The target is 4a-hydroxytetrahydrobiopterin dehydratase from Penicillium.

Target sequence: MASLDNLKASEGEDSSLLKEEIQRLVDTAGWQLQNGDEIQKTYHCRTWTKISDFFTGVATKCKEVNHHPKVILDYNSITFFWKTHSPPGLSQKDVHMADFCDAWAKVVKTVPAESAPTCSDA

Starting nanobody, numbered sequentially along the chain: QVQLQESGGGLVQAGGSLRLSCAASGSSVRILIVGWYRQAPGKQRELVAVIGGLPIRYADSVKGRFTISRDNAKNTVYLQMDSLRPEDTAVYYCNAIGYSGGVYEYWGQGTQVTVSS

Predicted starting complex, target first:
């Protein structure tokens, strides 16, 4: 269980509201809090095409919002890391993008990790 | 709770055009994604187009012929369908994914599009 006592809100944020939103993402949506200032989640897909589509959809939203993640693409998964660099910490943009990723996952039709192909299946 | 109402379907000749509308009502839910799906008889429902604030994706079969757009002031999403083909015949469904204390999916009832030869 990730500790929210270490949460580092970006300057100007309502810290209590942000804590509630991050708690929700951690408890109910499978996000993990790292270092108090970053949230991450990994999604799995059956095909590389769906991994690519996942990335492309989130990238389009990033252009709209002007907020960008660290991303790791693997053959059967994609991991997003959200944090705010200026001012440093977590912000409502990170929450918004996490919710968008979860919404986009429903369109892409991500699968549980155990249903994704292994390296030899690729 | 979001309610989605499709309109603009009907019968049209091949090569013609239709504009579908999807109006959202009934809630303070923040809509994150709106999409159009279609289902032809005997086929599975398939994605046609999807928009966040900007268009995100079109099915390959409709690229260059269909355009999705959103009017936030009217809470309405449009699908402009040009150069229609008989294989575009289907029930078209509006789909929305929104935030209200979590991420939820909503569907409209569908509107029939029939493209005659």
């Amino acid at each position: 269980m990730a500790s929210l006592d270490n949460l580092k809100a970006s300057e100007g944020e309502d810290s209590s509201l942000l804590k509630e939103e991050i708690q929700r993402l951690v408890d109910t949506a499978g996000w993990q809090l790292q270092n108090g200032d970053e949230i991450q989640k990994t999604y799995h897909c059956r095909t590389w095409t769906k991994i690519s589509d996942f990335f492309t959809g989130v990238a389009t939203k990033c252009k709209e919002v002007n907020h960008h993640p660290k991303v790791i693409l693997d053959y059967n998964s994609i991991t997003f890391f959200w944090k705010t660099h200026s001012p440093p910490g977590l912000s409502q943009k990170d929450v918004h993008m996490a919710d968008f990723c979860d919404a986009w996952a429903k369109v892409v039709k991500t699968v549980p990790a155990e249903s994704a192909p292994t390296c030899s299946d690729a | 709770q979001v309610q989605l109402q499709e309109s603009g379907g009907g019968l049209v000749q091949a090569g013609g055009s239709l504009r579908l509308s999807c109006a959202a009502s009934g809630s303070s839910v923040r809509i994150l994604i709106v999409g159009w799906y279609r289902q032809a008889p005997g086929k599975q429902r398939e994605l046609v187009a999807v928009i966040g604030g900007l268009p995100i994706r079109y099915a390959d079969s409709v690229k260059g012929r269909f355009t999705i757009s959103r009017d936030n002031a009217k809470n309405t999403v449009y699908l402009q369908m040009d150069s229609l083909r008989p294989e575009d015949t289907a029930v078209y469904y509006c789909n929305a994914i929104g935030y209200s204390g979590g991420v939820y999916e909503y569907w409209g009832q569908g509107t029939q599009v029939t493209v005659s030869s």

All structures and binding effects described here were computed, and none was measured.

The first variant combined L32V and I33F in CDR1, and scored below the parent sequence, which was kept. Binder I33 had lain against target F100, A103, W104 and V107, but the phenylalanine reached only V107. The valine at 32 left target D99 and A103 for F100 and W104. The nanobody shifted, and its R30 lost a hydrogen bond to target H96. The ring may have been too bulky for this hydrophobic patch.

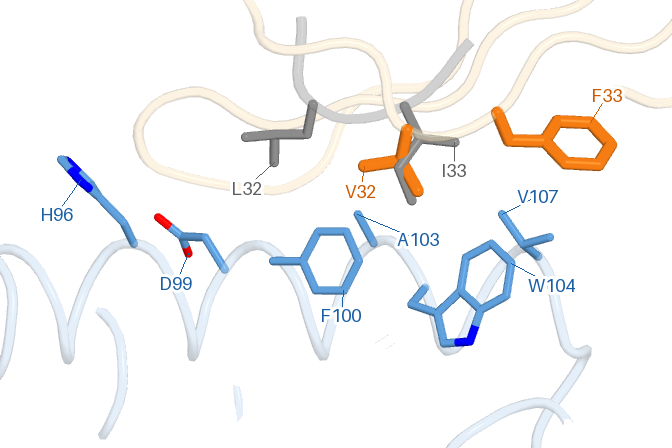
I33F and L32V near target F100, A103, W104 and V107, with old side chains in gray, new ones in orange and target residues in blue. In every panel, a dashed line is a polar contact in that particular model; the text follows the consensus of the predictions, so the two can differ.

With V50F in CDR2 and I97L in CDR3, the modelled interaction got much weaker, and both were dropped. Binder V50 had touched target W104, and I97 had touched A103 and K106. The nanobody now bound in a different orientation, with F50 against target K61, V65 and H96, and L97 against G57, F100 and W104. Keeping both positions hydrophobic was not enough to preserve the fit.

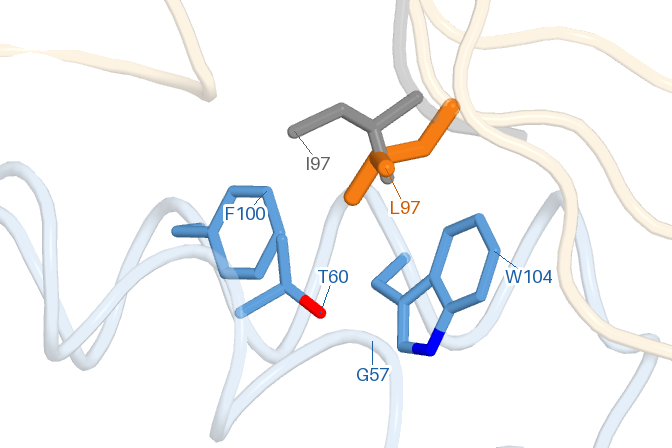
I97L with target G57, T60, F100 and W104, the old binder laid onto the new pose.

G53R in CDR2, paired with I97A, scored far below the parent sequence and was discarded. The backbone of binder G53 had hydrogen-bonded to target E64. Arginine might seem a natural partner for that glutamate, but no reliable binding mode emerged. It may have crowded the loop, while alanine removed most of the side chain that had met target A103 and K106.

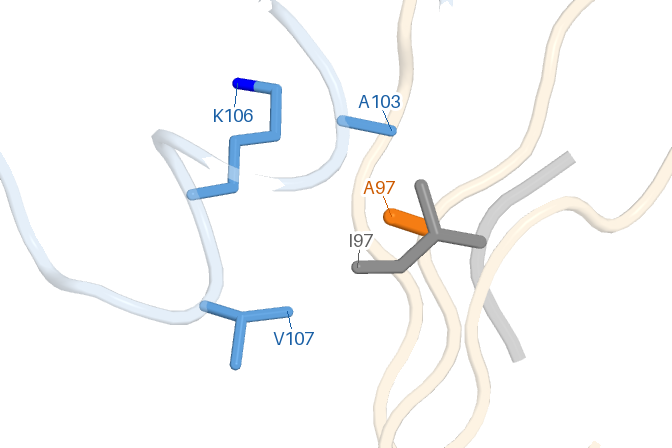
I97A beside target A103, K106 and V107.

The next variant, G53A with G101I in CDR3, also scored far lower and was set aside. Binder G101 had only grazed target R24, and the variant could not be placed with confidence. Glycine permits backbone angles that other residues resist, so either loop may have lost a shape it needed.

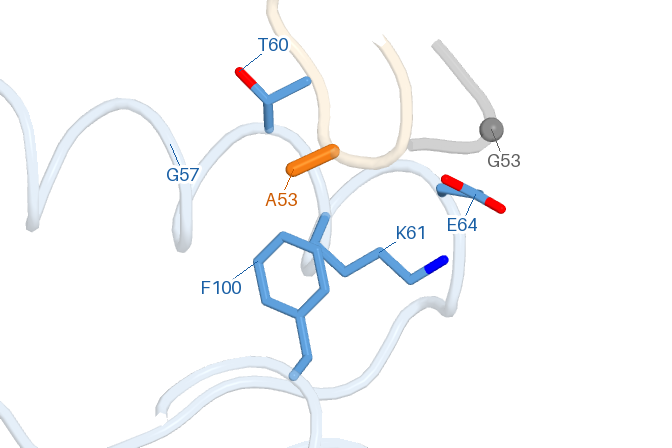
G53A laid onto the earlier pose, with target G57, T60, K61, E64 and F100.

S28G in CDR1 and R57M in CDR2 made the modelled interaction stronger, and this variant became the parent sequence. Position 28 had no lasting target contact in either form. Binder R57 had formed a salt bridge with target D53, whereas the methionine lay against W104. CDR2 also resettled: binder I56 lost its contacts, P55 met target G57 and T60, and V50 reached V107. A flexible nonpolar chain on the tryptophan may be worth more than an exposed salt bridge, though S28G could have contributed.

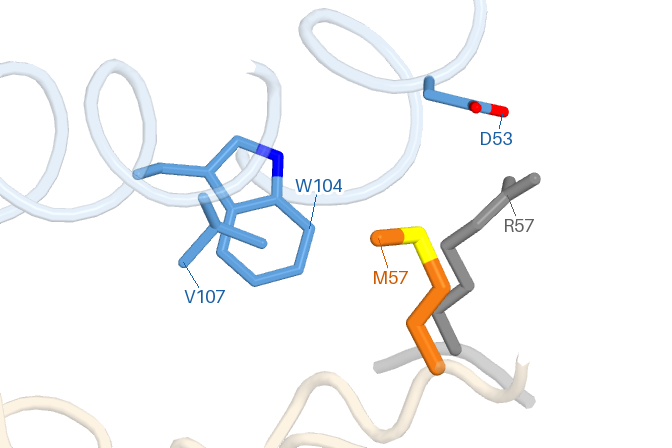
R57M with target D53, W104 and V107.

V50Q and P55S, both in CDR2, scored far below the new parent sequence and were not kept. Binder V50 had covered target W104 and V107, and P55 had rested on G57, T60, F100 and W104. The variant had no dependable placement. Polar groups probably suited this largely nonpolar surface poorly, and losing proline may also have loosened the loop.

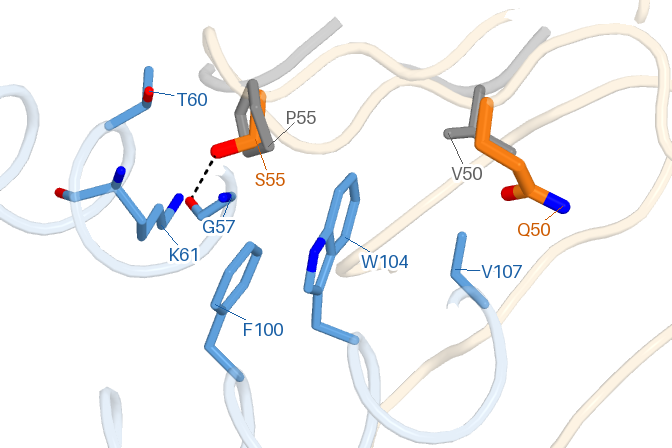
P55S and V50Q with target G57, T60, K61, F100, W104 and V107.

The single mutation S100N in CDR3 scored above the parent sequence and was carried forward. Neither serine nor asparagine held a steady contact with the target, and the only addition was between binder P55 and target K61, in another loop. The contacts do not readily explain the gain.

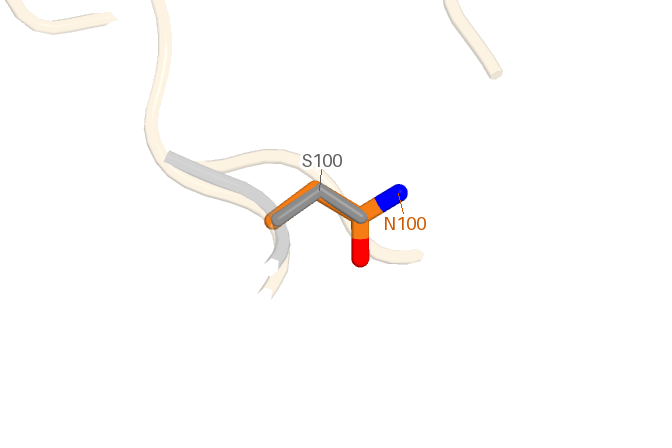
S100N, with no target residue close enough to be drawn.

R30T in CDR1 together with M57V weakened the modelled interaction greatly, so the parent sequence stayed. Binder R30 had hydrogen-bonded to target H96, and M57 by now touched both D53 and W104. No convincing complex was predicted. Both replacements are shorter and branch close to the backbone, so either may have fallen short of its partners.

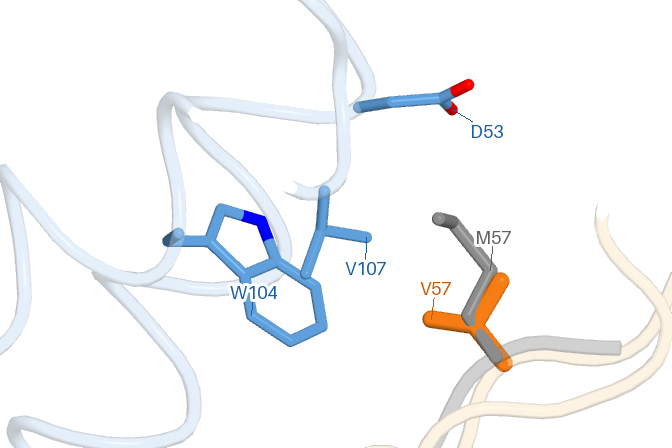
M57V laid onto the earlier pose, with target D53, W104 and V107.

A variant carrying L54F in CDR2 and I97L scored far lower and was rejected. Binder L54 had nestled against target T60, K63 and E64, with a backbone hydrogen bond to E64, and I97 had met A103 and K106. The variant's position was left uncertain. A rigid ring may fit that helix less well than leucine, but I97L had already appeared in another much weaker variant and could be responsible.

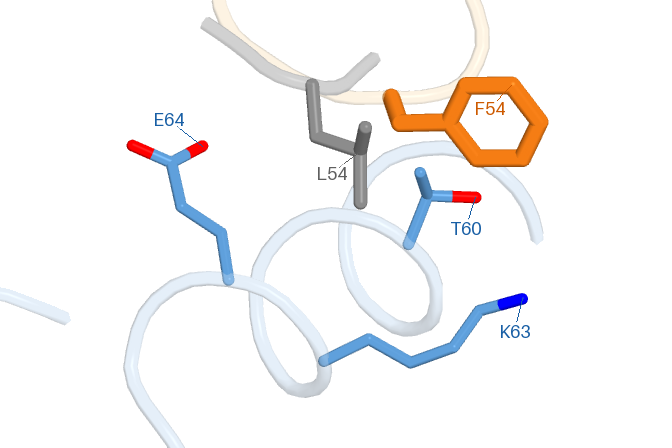
L54F laid onto the earlier pose, with target T60, K63 and E64.

Y99Q alone, in CDR3, left the modelled interaction essentially unchanged and was not adopted. The tyrosine had hydrogen-bonded to target E21 and touched R24 and D99, while glutamine kept only D99. In CDR2, binder G53 and I56 regained contacts as G52 and P55 lost some. The tyrosine's reach to E21 and R24 therefore seemed dispensable, or was offset by this rearrangement.

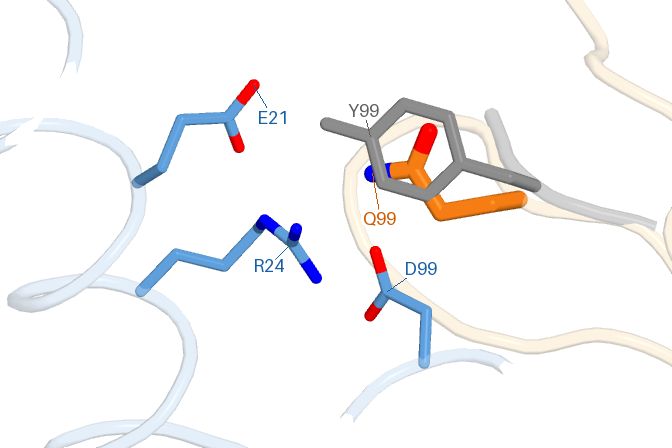
Y99Q with target E21, R24 and D99.

I33F returned alongside V103Q in CDR3, and the pair scored far below the parent sequence, which remained in place. Binder I33 had occupied the patch around target F100 and W104, while V103 had sat against D99, D102, A103 and K106. No trustworthy pose was found. The result again fitted a ring being too large at 33, although a longer, polar residue at 103 may have hurt as well.

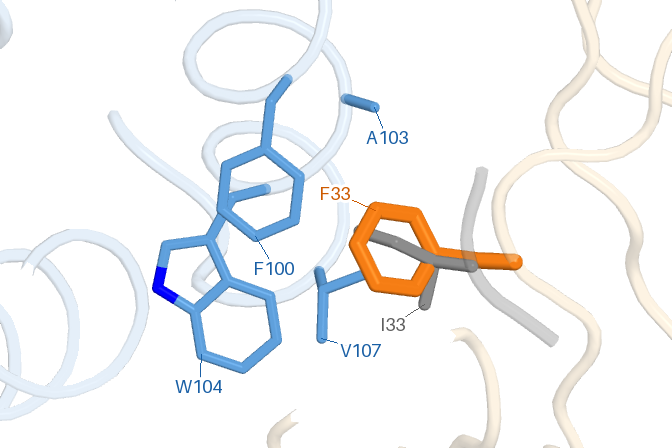
I33F with target F100, A103, W104 and V107.

When R30N was combined with G52N in CDR2, the modelled interaction became much weaker, and neither was retained. Position 30 lost its hydrogen bond to target H96. Binder G52 had bonded to target K61 through its backbone, and the asparagine also bonded to K61 while touching it and F100. However, binder L54 lost its hold on target E64, and P55 left G57. The larger residue may have gained local contacts by displacing the rest of the loop.

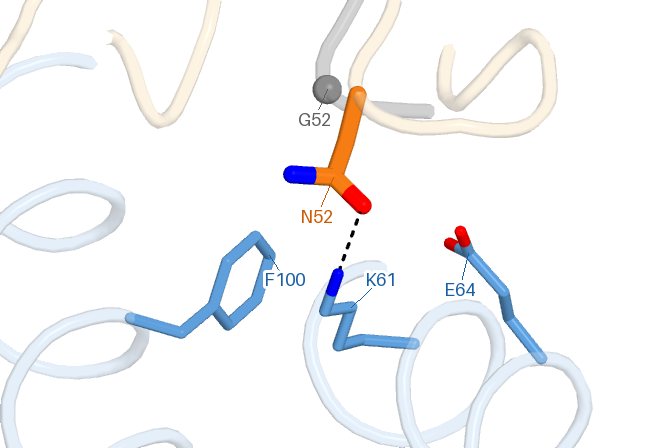
G52N with target K61, E64 and F100.

L32M with P55I scored level with the parent sequence, which was left as it was. The methionine kept target A103 and exchanged D99 for F100. The isoleucine kept target G57, T60 and W104 and exchanged K61 for F100. Meanwhile, binder G52 lost its bond to target K61, and L54 left T60. Extra packing on the phenylalanine may have balanced those losses.

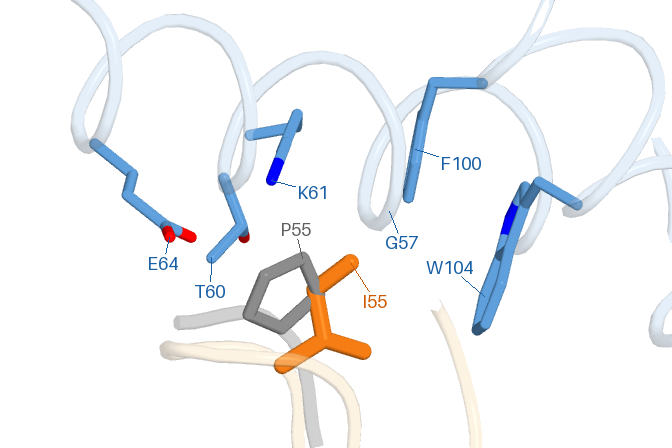
P55I with target G57, T60, K61, E64, F100 and W104.

V34L in CDR1 and G52A strengthened the modelled interaction, and both entered the parent sequence. Alanine preserved the backbone hydrogen bond to target K61 and added packing on F100, while binder L32 lost touch with target D99. A methyl group was perhaps small enough to reach F100 without disturbing the loop. Position 34 had no steady target contact before or after, but could have acted through the nanobody's own packing.

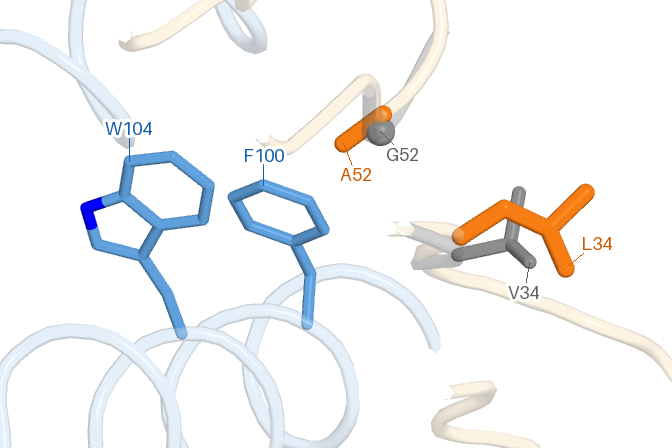
G52A and V34L with target F100 and W104.

The reversal A52G, made with G98A in CDR3, scored about the same as the parent sequence and was not taken up. Glycine kept the bond to target K61 but lost F100, and position 98 stayed without a steady contact. Elsewhere, binder R30 gained a salt bridge to target D99, while V103 left K106, among other exchanges. The alanine's methyl group thus appeared inessential, so V34L may have mattered in the previous gain, unless G98A compensated here.

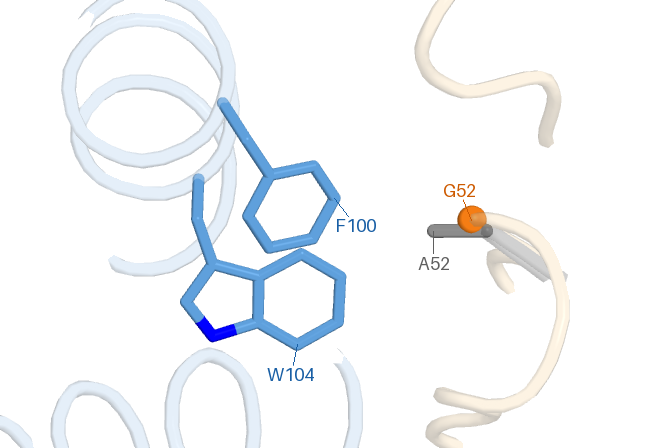
A52G with target F100 and W104.

G53H and V103R made the modelled interaction far weaker and were discarded. Binder G53 had only brushed target K61 and E64, whereas histidine touched and hydrogen-bonded to E64. Arginine formed a salt bridge with target D102 and kept A103, but gave up the valine's contacts with D99 and K106. Binder A52 also lost its bond to target K61, and L54 left T60 and K63. The new polar pairings apparently did not repay the disturbed fit.

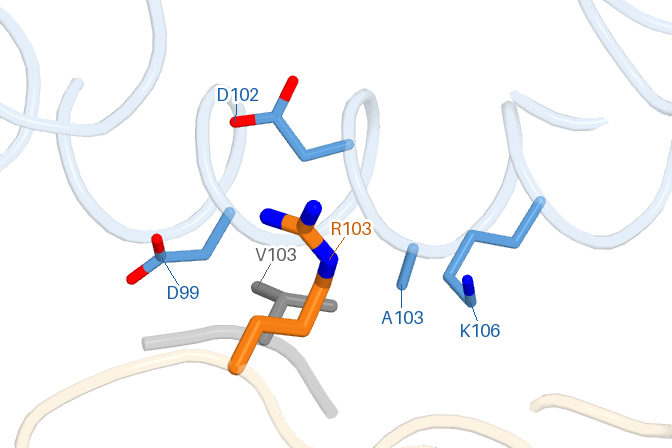
V103R with target D99, D102, A103 and K106.

P55I with M57I scored below the parent sequence and was dropped. Isoleucine at 55 kept target G57 and T60, and traded K61 for F100 and W104. At 57 it kept W104 but no longer reached D53. Binder A52 lost target K61 and F100, and L54 lost T60. Since P55I had been tolerated alongside L32M, the shorter residue at 57 is a plausible cause, though the parent sequence had also changed since then.

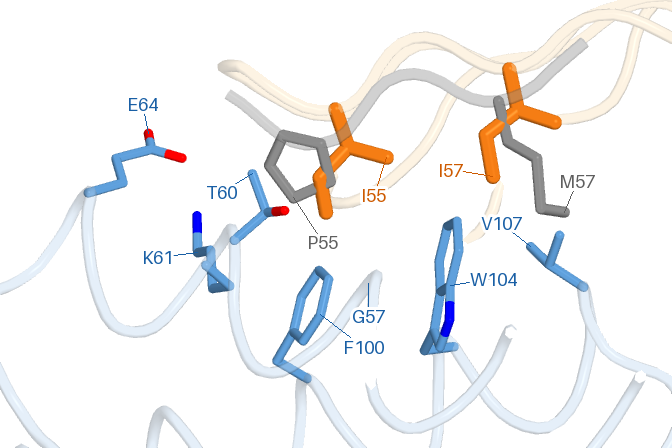
P55I and M57I with target G57, T60, K61, F100, W104 and V107.

The best design carried S28G, V34L, G52A, R57M and S100N. It scored far above the starting nanobody, and its interface was predicted with confidence.

Final sequence: QVQLQESGGGLVQAGGSLRLSCAASGSGVRILILGWYRQAPGKQRELVAVIAGLPIMYADSVKGRFTISRDNAKNTVYLQMDSLRPEDTAVYYCNAIGYNGGVYEYWGQGTQVTVSS

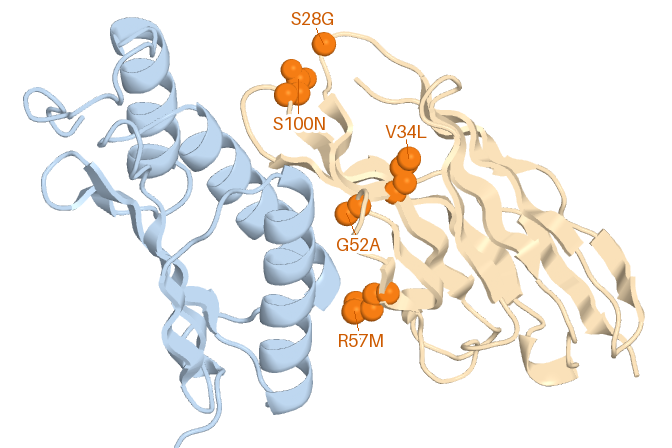
The whole final complex, with the target in pale blue, the binder in pale orange and side chains that differ from the start as orange spheres.

The predictions favor a binder that covers the helical patch of target F100, A103, W104 and V107 with aliphatic side chains. Binder I33 spans that patch, supported by L32 on A103, V50 on W104 and V107, and a long, flexible M57 on W104. Binder I97 and V103 extend the cover over target A103 and K106. Along the target helix from G57 to E64, the models favor a compact CDR2: alanine or glycine at 52, glycine at 53, leucine at 54, and proline or possibly isoleucine at 55, with backbone hydrogen bonds to K61 and E64. Binder 99 tolerates glutamine as well as tyrosine. Asparagine is favored at binder 100 despite making no steady contact, and R30 is worth keeping, since both variants that replaced it scored far lower.

The predictions disfavor aromatic rings at binder 33, 50 and 54, polar residues at 50, 55 and 103, any side chain at 53, shorter branched residues at 57, and replacement of I97. These mutations were all made in pairs, so individual blame is uncertain. Overall, the models favor close nonpolar packing and an undisturbed CDR2 over added salt bridges or side-chain hydrogen bonds.